Client: The target is a C-type lectin domain-containing protein from Drosophila: MCKHFLLLLLLGALSLKATPIDAAAIRRPSLVNATPIGQKIYYIEESLRVNWFHASNLCRQLNGFLVNLESEKELVELSARLHPAKSYWLSLYELATPGVYASQATGKDAQFLRWSAGQPDNIGGVEHCVELWRPGSWFQMNDASCETPLHFICELGAESD

The starting minibinder is: MPPKSRKELRAAFRAALEAHGLDLEPLEAAEDDDDYENIYRQMKKQGIDSHRDLQEAFERLRQ

Here is the predicted structure of the unmutated complex.
């Protein structure tokens, strides 16, 4: 006699109402998505697209800065958390000295670069900021116009949220 | 025809990516028009911007 024909209805029919748009999320990034990886904590913004200057300011408002990648290992580990169709601003820029990429996070020349094939190409003489993009099978660095609206990654302090 | 128009857009993106040996994962992950716009921008940056069918399909999507 089997009285267990009934499967457990583990799937409650939770009708999630429309999520209200948080005004703070519109004006600045949310800390809900803080992601610890290794010794760093990241905020990965995948909703809002802004230019590089605005992204830099938003990271500073979180008491962080645009991510300063330091190794291939860090790039690979961070990339595993990224959305394949999106691109993300990094801390690197070439605006202070043409031909020299510096980190806005450190004020020093870049310690780690991982360019896509054929990059940087400074198309039109206006591509002075650096994004992570995915032109093939993995995320790599590309120079882009600093005015381009993209998602972005902040590097936060070493303490967890 | 918008739903069939979006299906045609995805087919045009797929054909262009395959023709240039590029990964399809970005297209398969794309969720909204911003994602398609970013994929298109990346293809243009790589010199894959002379594909008339893709350009026309993308412009139709933005309407």
């Amino acid at each position: 006699m089997c009285k267990h024909f009934l499967l457990l209805l583990l799937l409650g029919a939770l009708s999630l109402k429309a999520t209200p748009i948080d005004a703070a999320a519109i004006r600045r990034p949310s800390l809900v998505n803080a992601t610890p990886i290794g010794q760093k904590i990241y905020y990965i913004e995948e909703s809002l697209r802004v230019n590089w200057f605005h992204a830099s300011n938003l990271c500073r408002q979180l008491n962080g800065f645009l991510v300063n990648l330091e190794s291939e290992k860090e790039l690979v580990e961070l990339s595993a958390r990224l959305h394949p169709a999106k691109s993300y601003w990094l801390s690197l820029y070439e605006l202070a000295t043409p031909g020299v990429y510096a980190s806005q996070a450190t004020g020093k020349d870049a310690q780690f670069l991982r360019w896509s094939a054929g990059q940087p190409d400074n198309i039109g003489g206006v591509e002075h900021c650096v994004e992570l993009w995915r032109p093939g099978s993995w995320f790599q660095m590309n120079d882009a116009s600093c005015e381009t609206p993209l998602h972005f990654i902040c590097e936060l302090g070493a303490e967890s949220d | 025809m918008p739903p069939k128009s979006r299906k045609e857009l995805r087919a045009a993106f797929r054909a262009a990516l395959e023709a240039h040996g590029l990964d399809l994962e970005p297209l398969e992950a794309a969720e909204d028009d911003d994602d398609y716009e970013n994929i298109y921008r990346q293809m243009k940056k790589q010199g894959i911007d002379s594909h008339r069918d893709l350009q026309e399909a993308f412009e139709r999507l933005r309407q």

Consultant: All structures and binding effects here are computed predictions, not measurements.

Client: What happens to binding if we go with D23->S/P26->L/Q42->W/K45->T in the binder?

Consultant: Predicted binding gets far weaker, with no reliable bound structure. The binder's original K45 forms salt bridges with target D121, E127 and D143, and its D23 pairs with target R134. Losing those charges may hurt, though no mutation is tested alone.

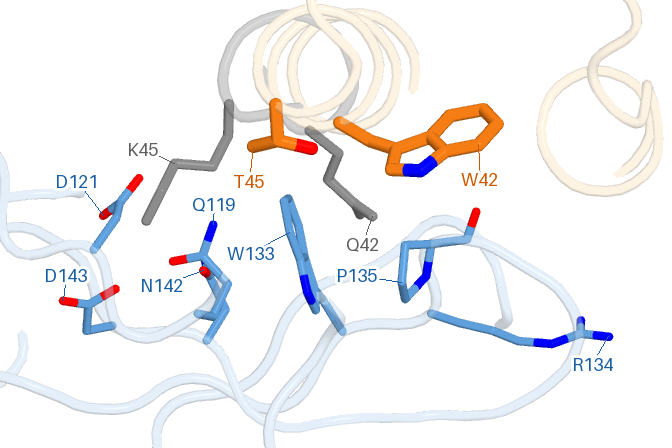
K45->T/Q42->W, with old side chains gray, new ones orange and target residues, including D121, W133 and D143, blue. These views use one predicted model apiece and draw its polar contacts as dashes; the description keeps to bonds found in a majority of the models.

Client: Does L22->I/I39->L/Q42->I/F58->W weaken or strengthen binding?

Consultant: It strengthens predicted binding, giving the best design so far. Binder position 42 trades hydrogen bonds to target S87 and R134 for packing against P135, while still meeting W133. Binder L39 settles against target A85, but binder I22 stays marginal and W58 makes no lasting contact. Better nonpolar packing is a plausible cause.

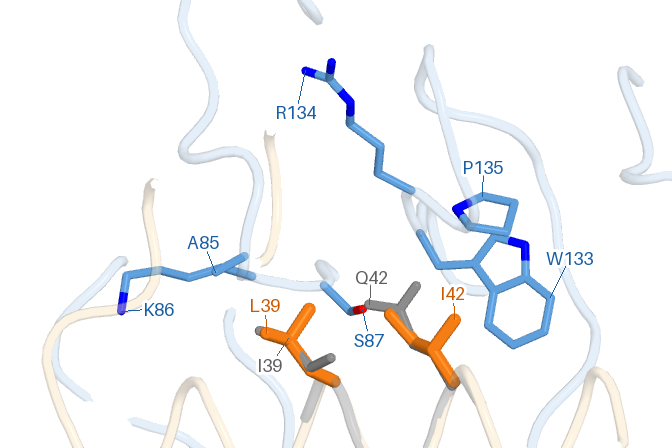
Q42->I/I39->L with target A85, S87, W133 and P135.

Client: Building on that, is I22->Q/D23->F/P26->T/A30->L stronger or weaker?

Consultant: Far weaker in the prediction, and its placement is uncertain. Binder D23 and P26 both meet target R134 beforehand, and phenylalanine cannot replace aspartate's charge pairing, which may contribute.

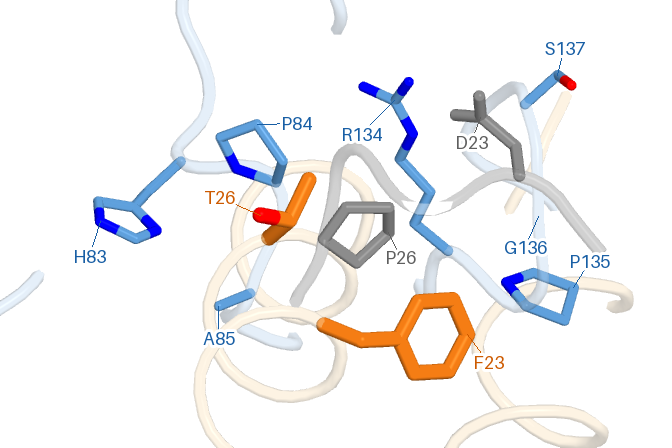
D23->F/P26->T overlaid on the earlier pose, with target R134, G136 and S137.

Client: What happens with S5->T/L17->A/I42->Q/Q63->R?

Consultant: Modelled binding gets weaker. Binder Q42 regains its hydrogen bond to target S87 but loses the packing against P135. The other mutated residues lie off the interface, so this suggests, without proving, that position 42 is better nonpolar.

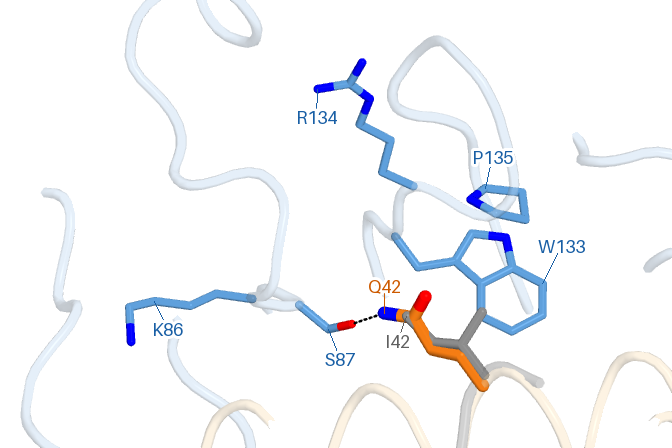
I42->Q with target S87, W133 and P135.

Client: Does E25->N/P26->I/E37->D/Q46->H weaken or strengthen binding?

Consultant: It greatly weakens predicted binding. Target R134 loses its salt bridges to binder positions 23 and 25, and binder H46 rests against target W133 instead of hydrogen bonding to P135's backbone. Binder D37 still pairs with target R49, and binder I26 adds packing, apparently too little to compensate.

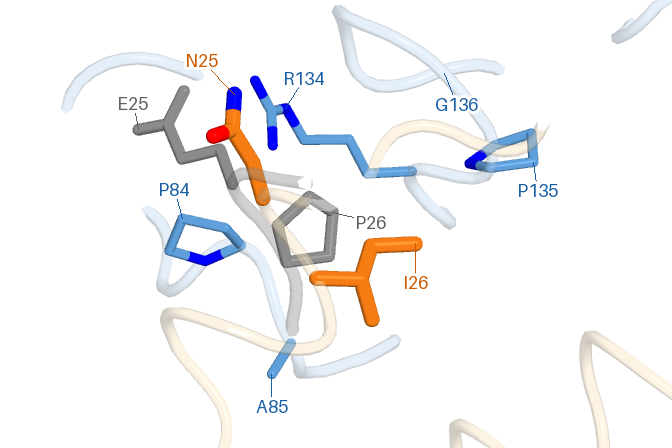
P26->I/E25->N with target P84, A85, R134 and P135.

Client: Stronger or weaker with D49->A?

Consultant: Neither; the predictions are about equal. Binder position 49 doesn't engage the target either way, and the mutation isn't kept this round.

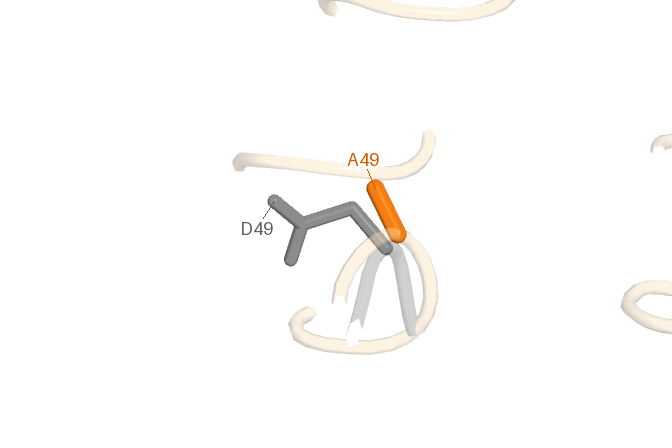
D49->A, with no target residue close enough to draw.

Client: What if we go with E25->W/D35->V/L39->F/K45->L?

Consultant: Computed binding drops sharply, leaving no dependable pose. Binder E25, D35 and K45 normally pair with target R134, K86 and the acidic cluster around D121, respectively. Hydrophobic replacements cannot form those salt bridges, a likely reason for the drop.

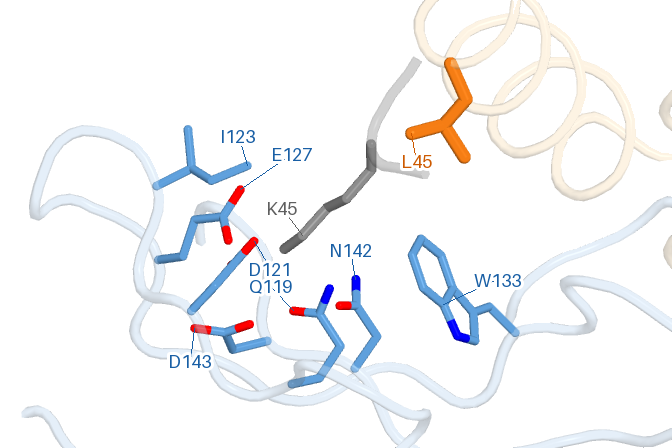
K45->L overlaid on the earlier pose, with target D121, E127 and D143.

Client: Does D23->E/A29->P/A30->V/Q46->R weaken or strengthen it?

Consultant: It weakens predicted binding severely, and the new contacts can't be read reliably. Binder A29 makes a backbone hydrogen bond to target H83, and proline could distort its helix. Longer side chains might also fit poorly where binder D23 and Q46 meet the target loop around P135.

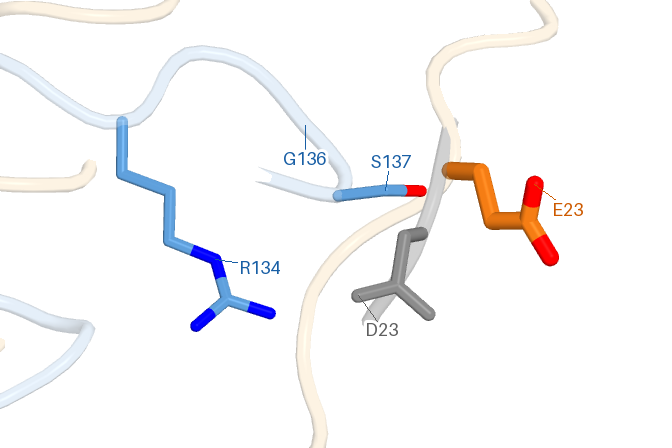
D23->E overlaid on the earlier pose, with target R134, G136 and S137.

Client: Pick the word for E25->W/A29->F/K45->W/Q46->I: stronger or weaker?

Consultant: Weaker, by a wide predicted margin, with no clear bound arrangement. The salt bridges of binder E25 and K45 become impossible, and the bulky rings may crowd the interface.

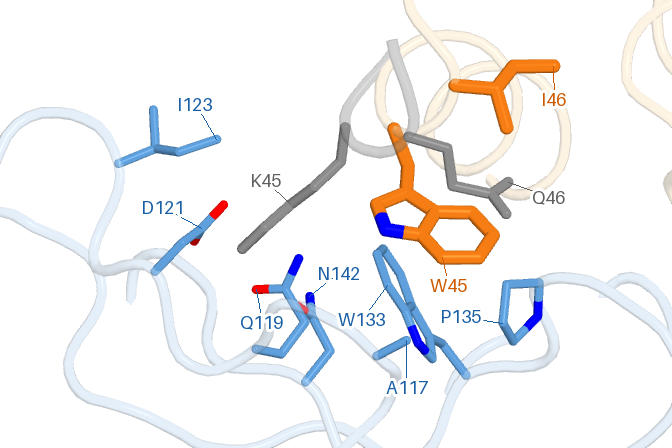
K45->W/Q46->I overlaid on the earlier pose, with target D121, W133 and P135.

Client: What happens with E31->D/D34->N/R41->M/Q46->F?

Consultant: Binding is expected to get much weaker, and the binder's position is unresolved. Beforehand, its D34 pairs with target R49, and its R41 with target E131 and S87. Neutralizing both may be costly, as may losing binder Q46's hydrogen bond.

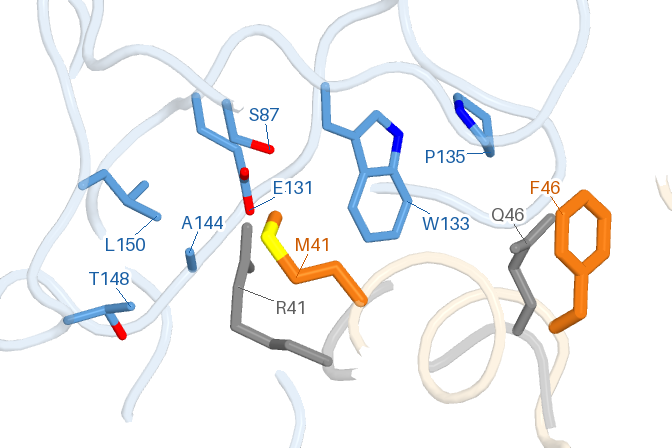
R41->M/Q46->F overlaid on the earlier pose, with target S87, E131 and P135.

Client: Does P26->N/E37->Q/I42->R/K45->W weaken or strengthen binding?

Consultant: It weakens modelled binding drastically, with no trustworthy complex. The binder gives up the charges facing target R49 and the acidic cluster, and puts one where isoleucine lay against target W133 and P135. Any of these could matter.

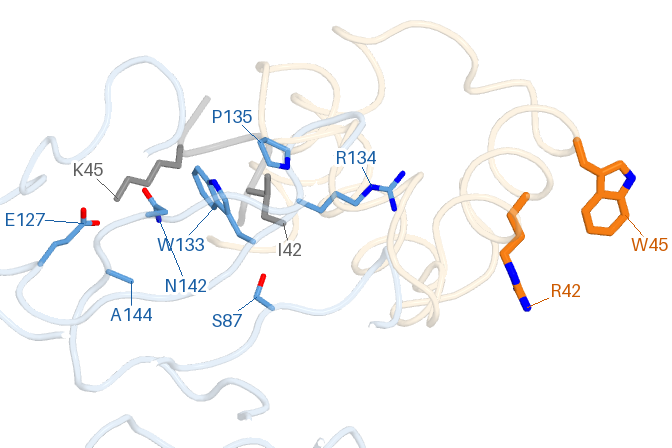
K45->W/I42->R overlaid on the earlier pose, with target E127, W133 and P135.

Client: Is I22->S/E25->I/A30->I/K45->R stronger or weaker?

Consultant: Weaker, the prediction says. Binder R45 preserves lysine's salt bridges, so arginine looks compatible there. The likelier cost is that binder positions 23 and 25 stop pairing with target R134, despite a new hydrogen bond from binder E31 to target H83.

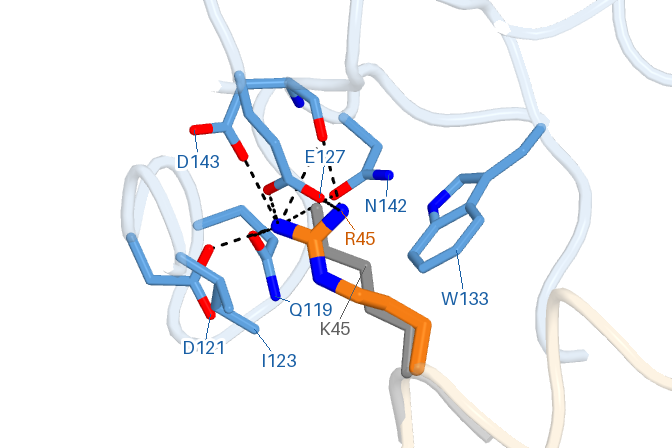
K45->R with target Q119, D121, E127 and D143.

Client: What does D23->Y/P26->I/E37->K/R41->N do to binding?

Consultant: Predicted binding gets far weaker, without a settled pose. Binder K37 could repel target R49, which glutamate attracted, while binder Y23 and N41 lack the charges that paired with target R134 and E131.

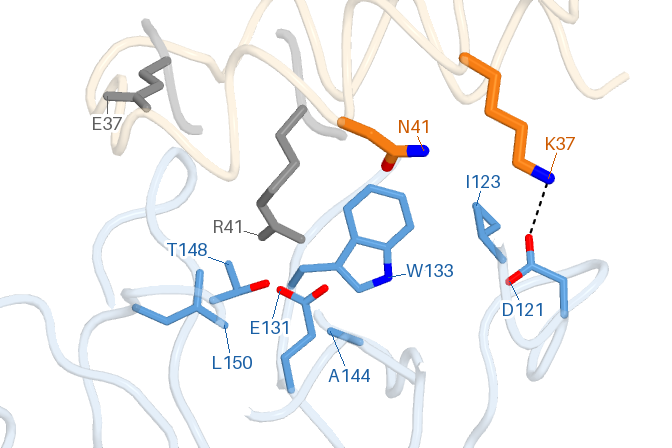
R41->N/E37->K overlaid on the earlier pose, with target E131, W133 and T148.

Client: Does P2->T/F13->M/D49->A/H51->S weaken or strengthen it?

Consultant: It strengthens computed binding, and all four mutations join the best design so far. None of these binder positions steadily touches the target before or after, so contacts don't explain the gain.

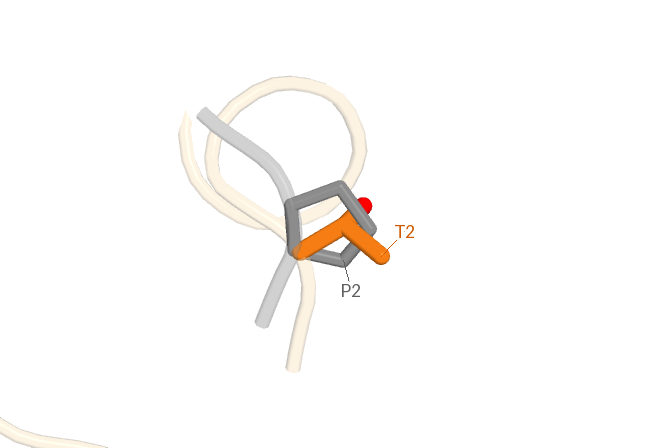
P2->T, with no target residue near enough to show.

Client: Stronger or weaker after adding L61->F?

Consultant: Stronger in the prediction, so it is kept. This mutation earns the credit alone, but neither side chain, in the binder's fourth helix, has a lasting target contact to explain why.

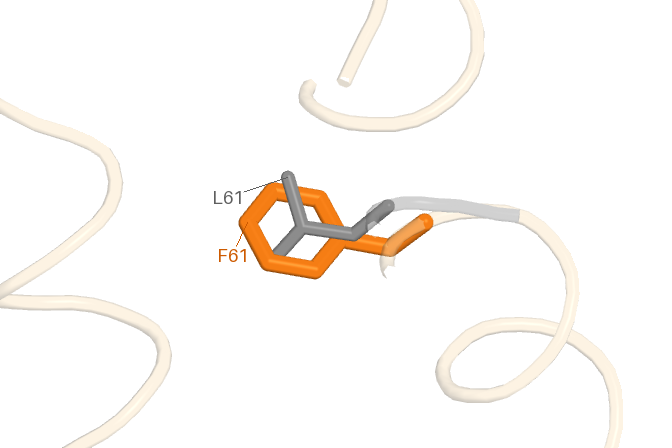
L61->F, with no target residue within drawing range.

Client: What happens if we go with E25->G?

Consultant: Nothing really; predicted binding is roughly unchanged, and E25 stays. Glycine gives up the salt bridge to target R134 and most contact with P84. That suggests losing binder E25 doesn't by itself explain the earlier declines.

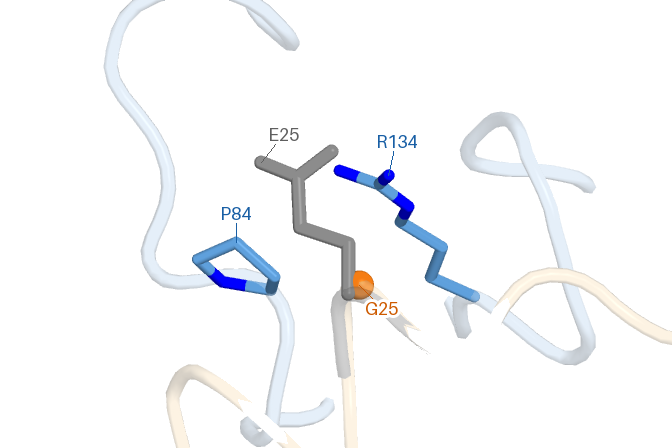
E25->G with target P84 and R134.

Client: Does E31->T weaken or strengthen binding?

Consultant: Neither; modelled binding is steady, so E31 stays. This binder loop residue only grazes target H83, and threonine's loss of that contact seems to cost little.

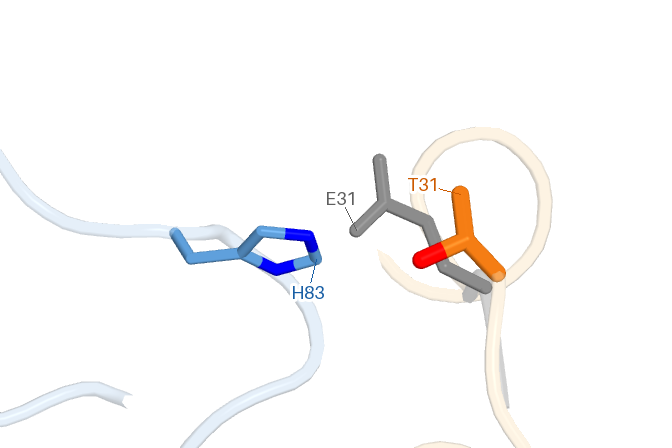
E31->T with target H83.

Client: Which design comes out best overall?

Consultant: The one carrying P2->T/F13->M/L22->I/I39->L/Q42->I/D49->A/H51->S/F58->W/L61->F. It is predicted to bind far better than the start, with a confidently modelled interface: MTPKSRKELRAAMRAALEAHGIDLEPLEAAEDDDDYENLYRIMKKQGIASSRDLQEAWERFRQ

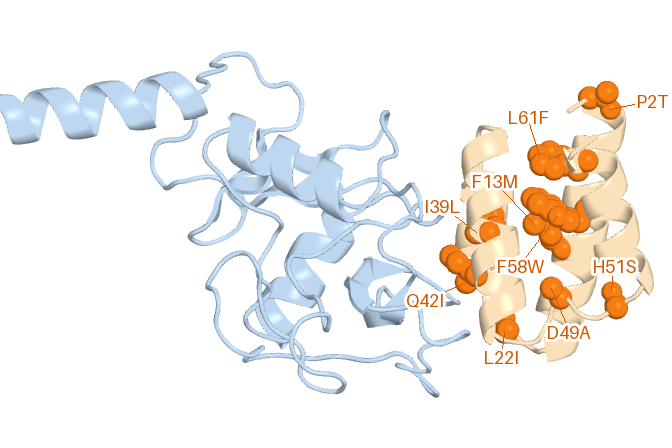
The final complex, with the target pale blue, the binder pale orange and side chains that differ from the start as orange spheres.

Client: So what does this target want from a binder?

Consultant: The predictions favor matched charges along the binder's third helix: K45 for target D121, E127 and D143; R41 for target E131; D34 and E37 for target R49; and D35 for target K86. Among these, they favor aliphatic side chains, with binder I42 against target W133 and P135, and binder L39 against target A85. The binder's N38 and Q46 supply amides that hydrogen bond to the target backbone.

Alongside, they favor keeping binder D23 by target G136 and S137, although its salt bridge to R134 is absent from the final complex. Binder P26 and A29 offer compact side chains to target R134 and P84, while binder E25 and E31 look replaceable. Positions away from the interface can help too.

They disfavor removing or reversing the third helix's interface charges, or loading the contact face with bulky aromatics. Those warnings come from combined mutations, so each position's share remains an inference.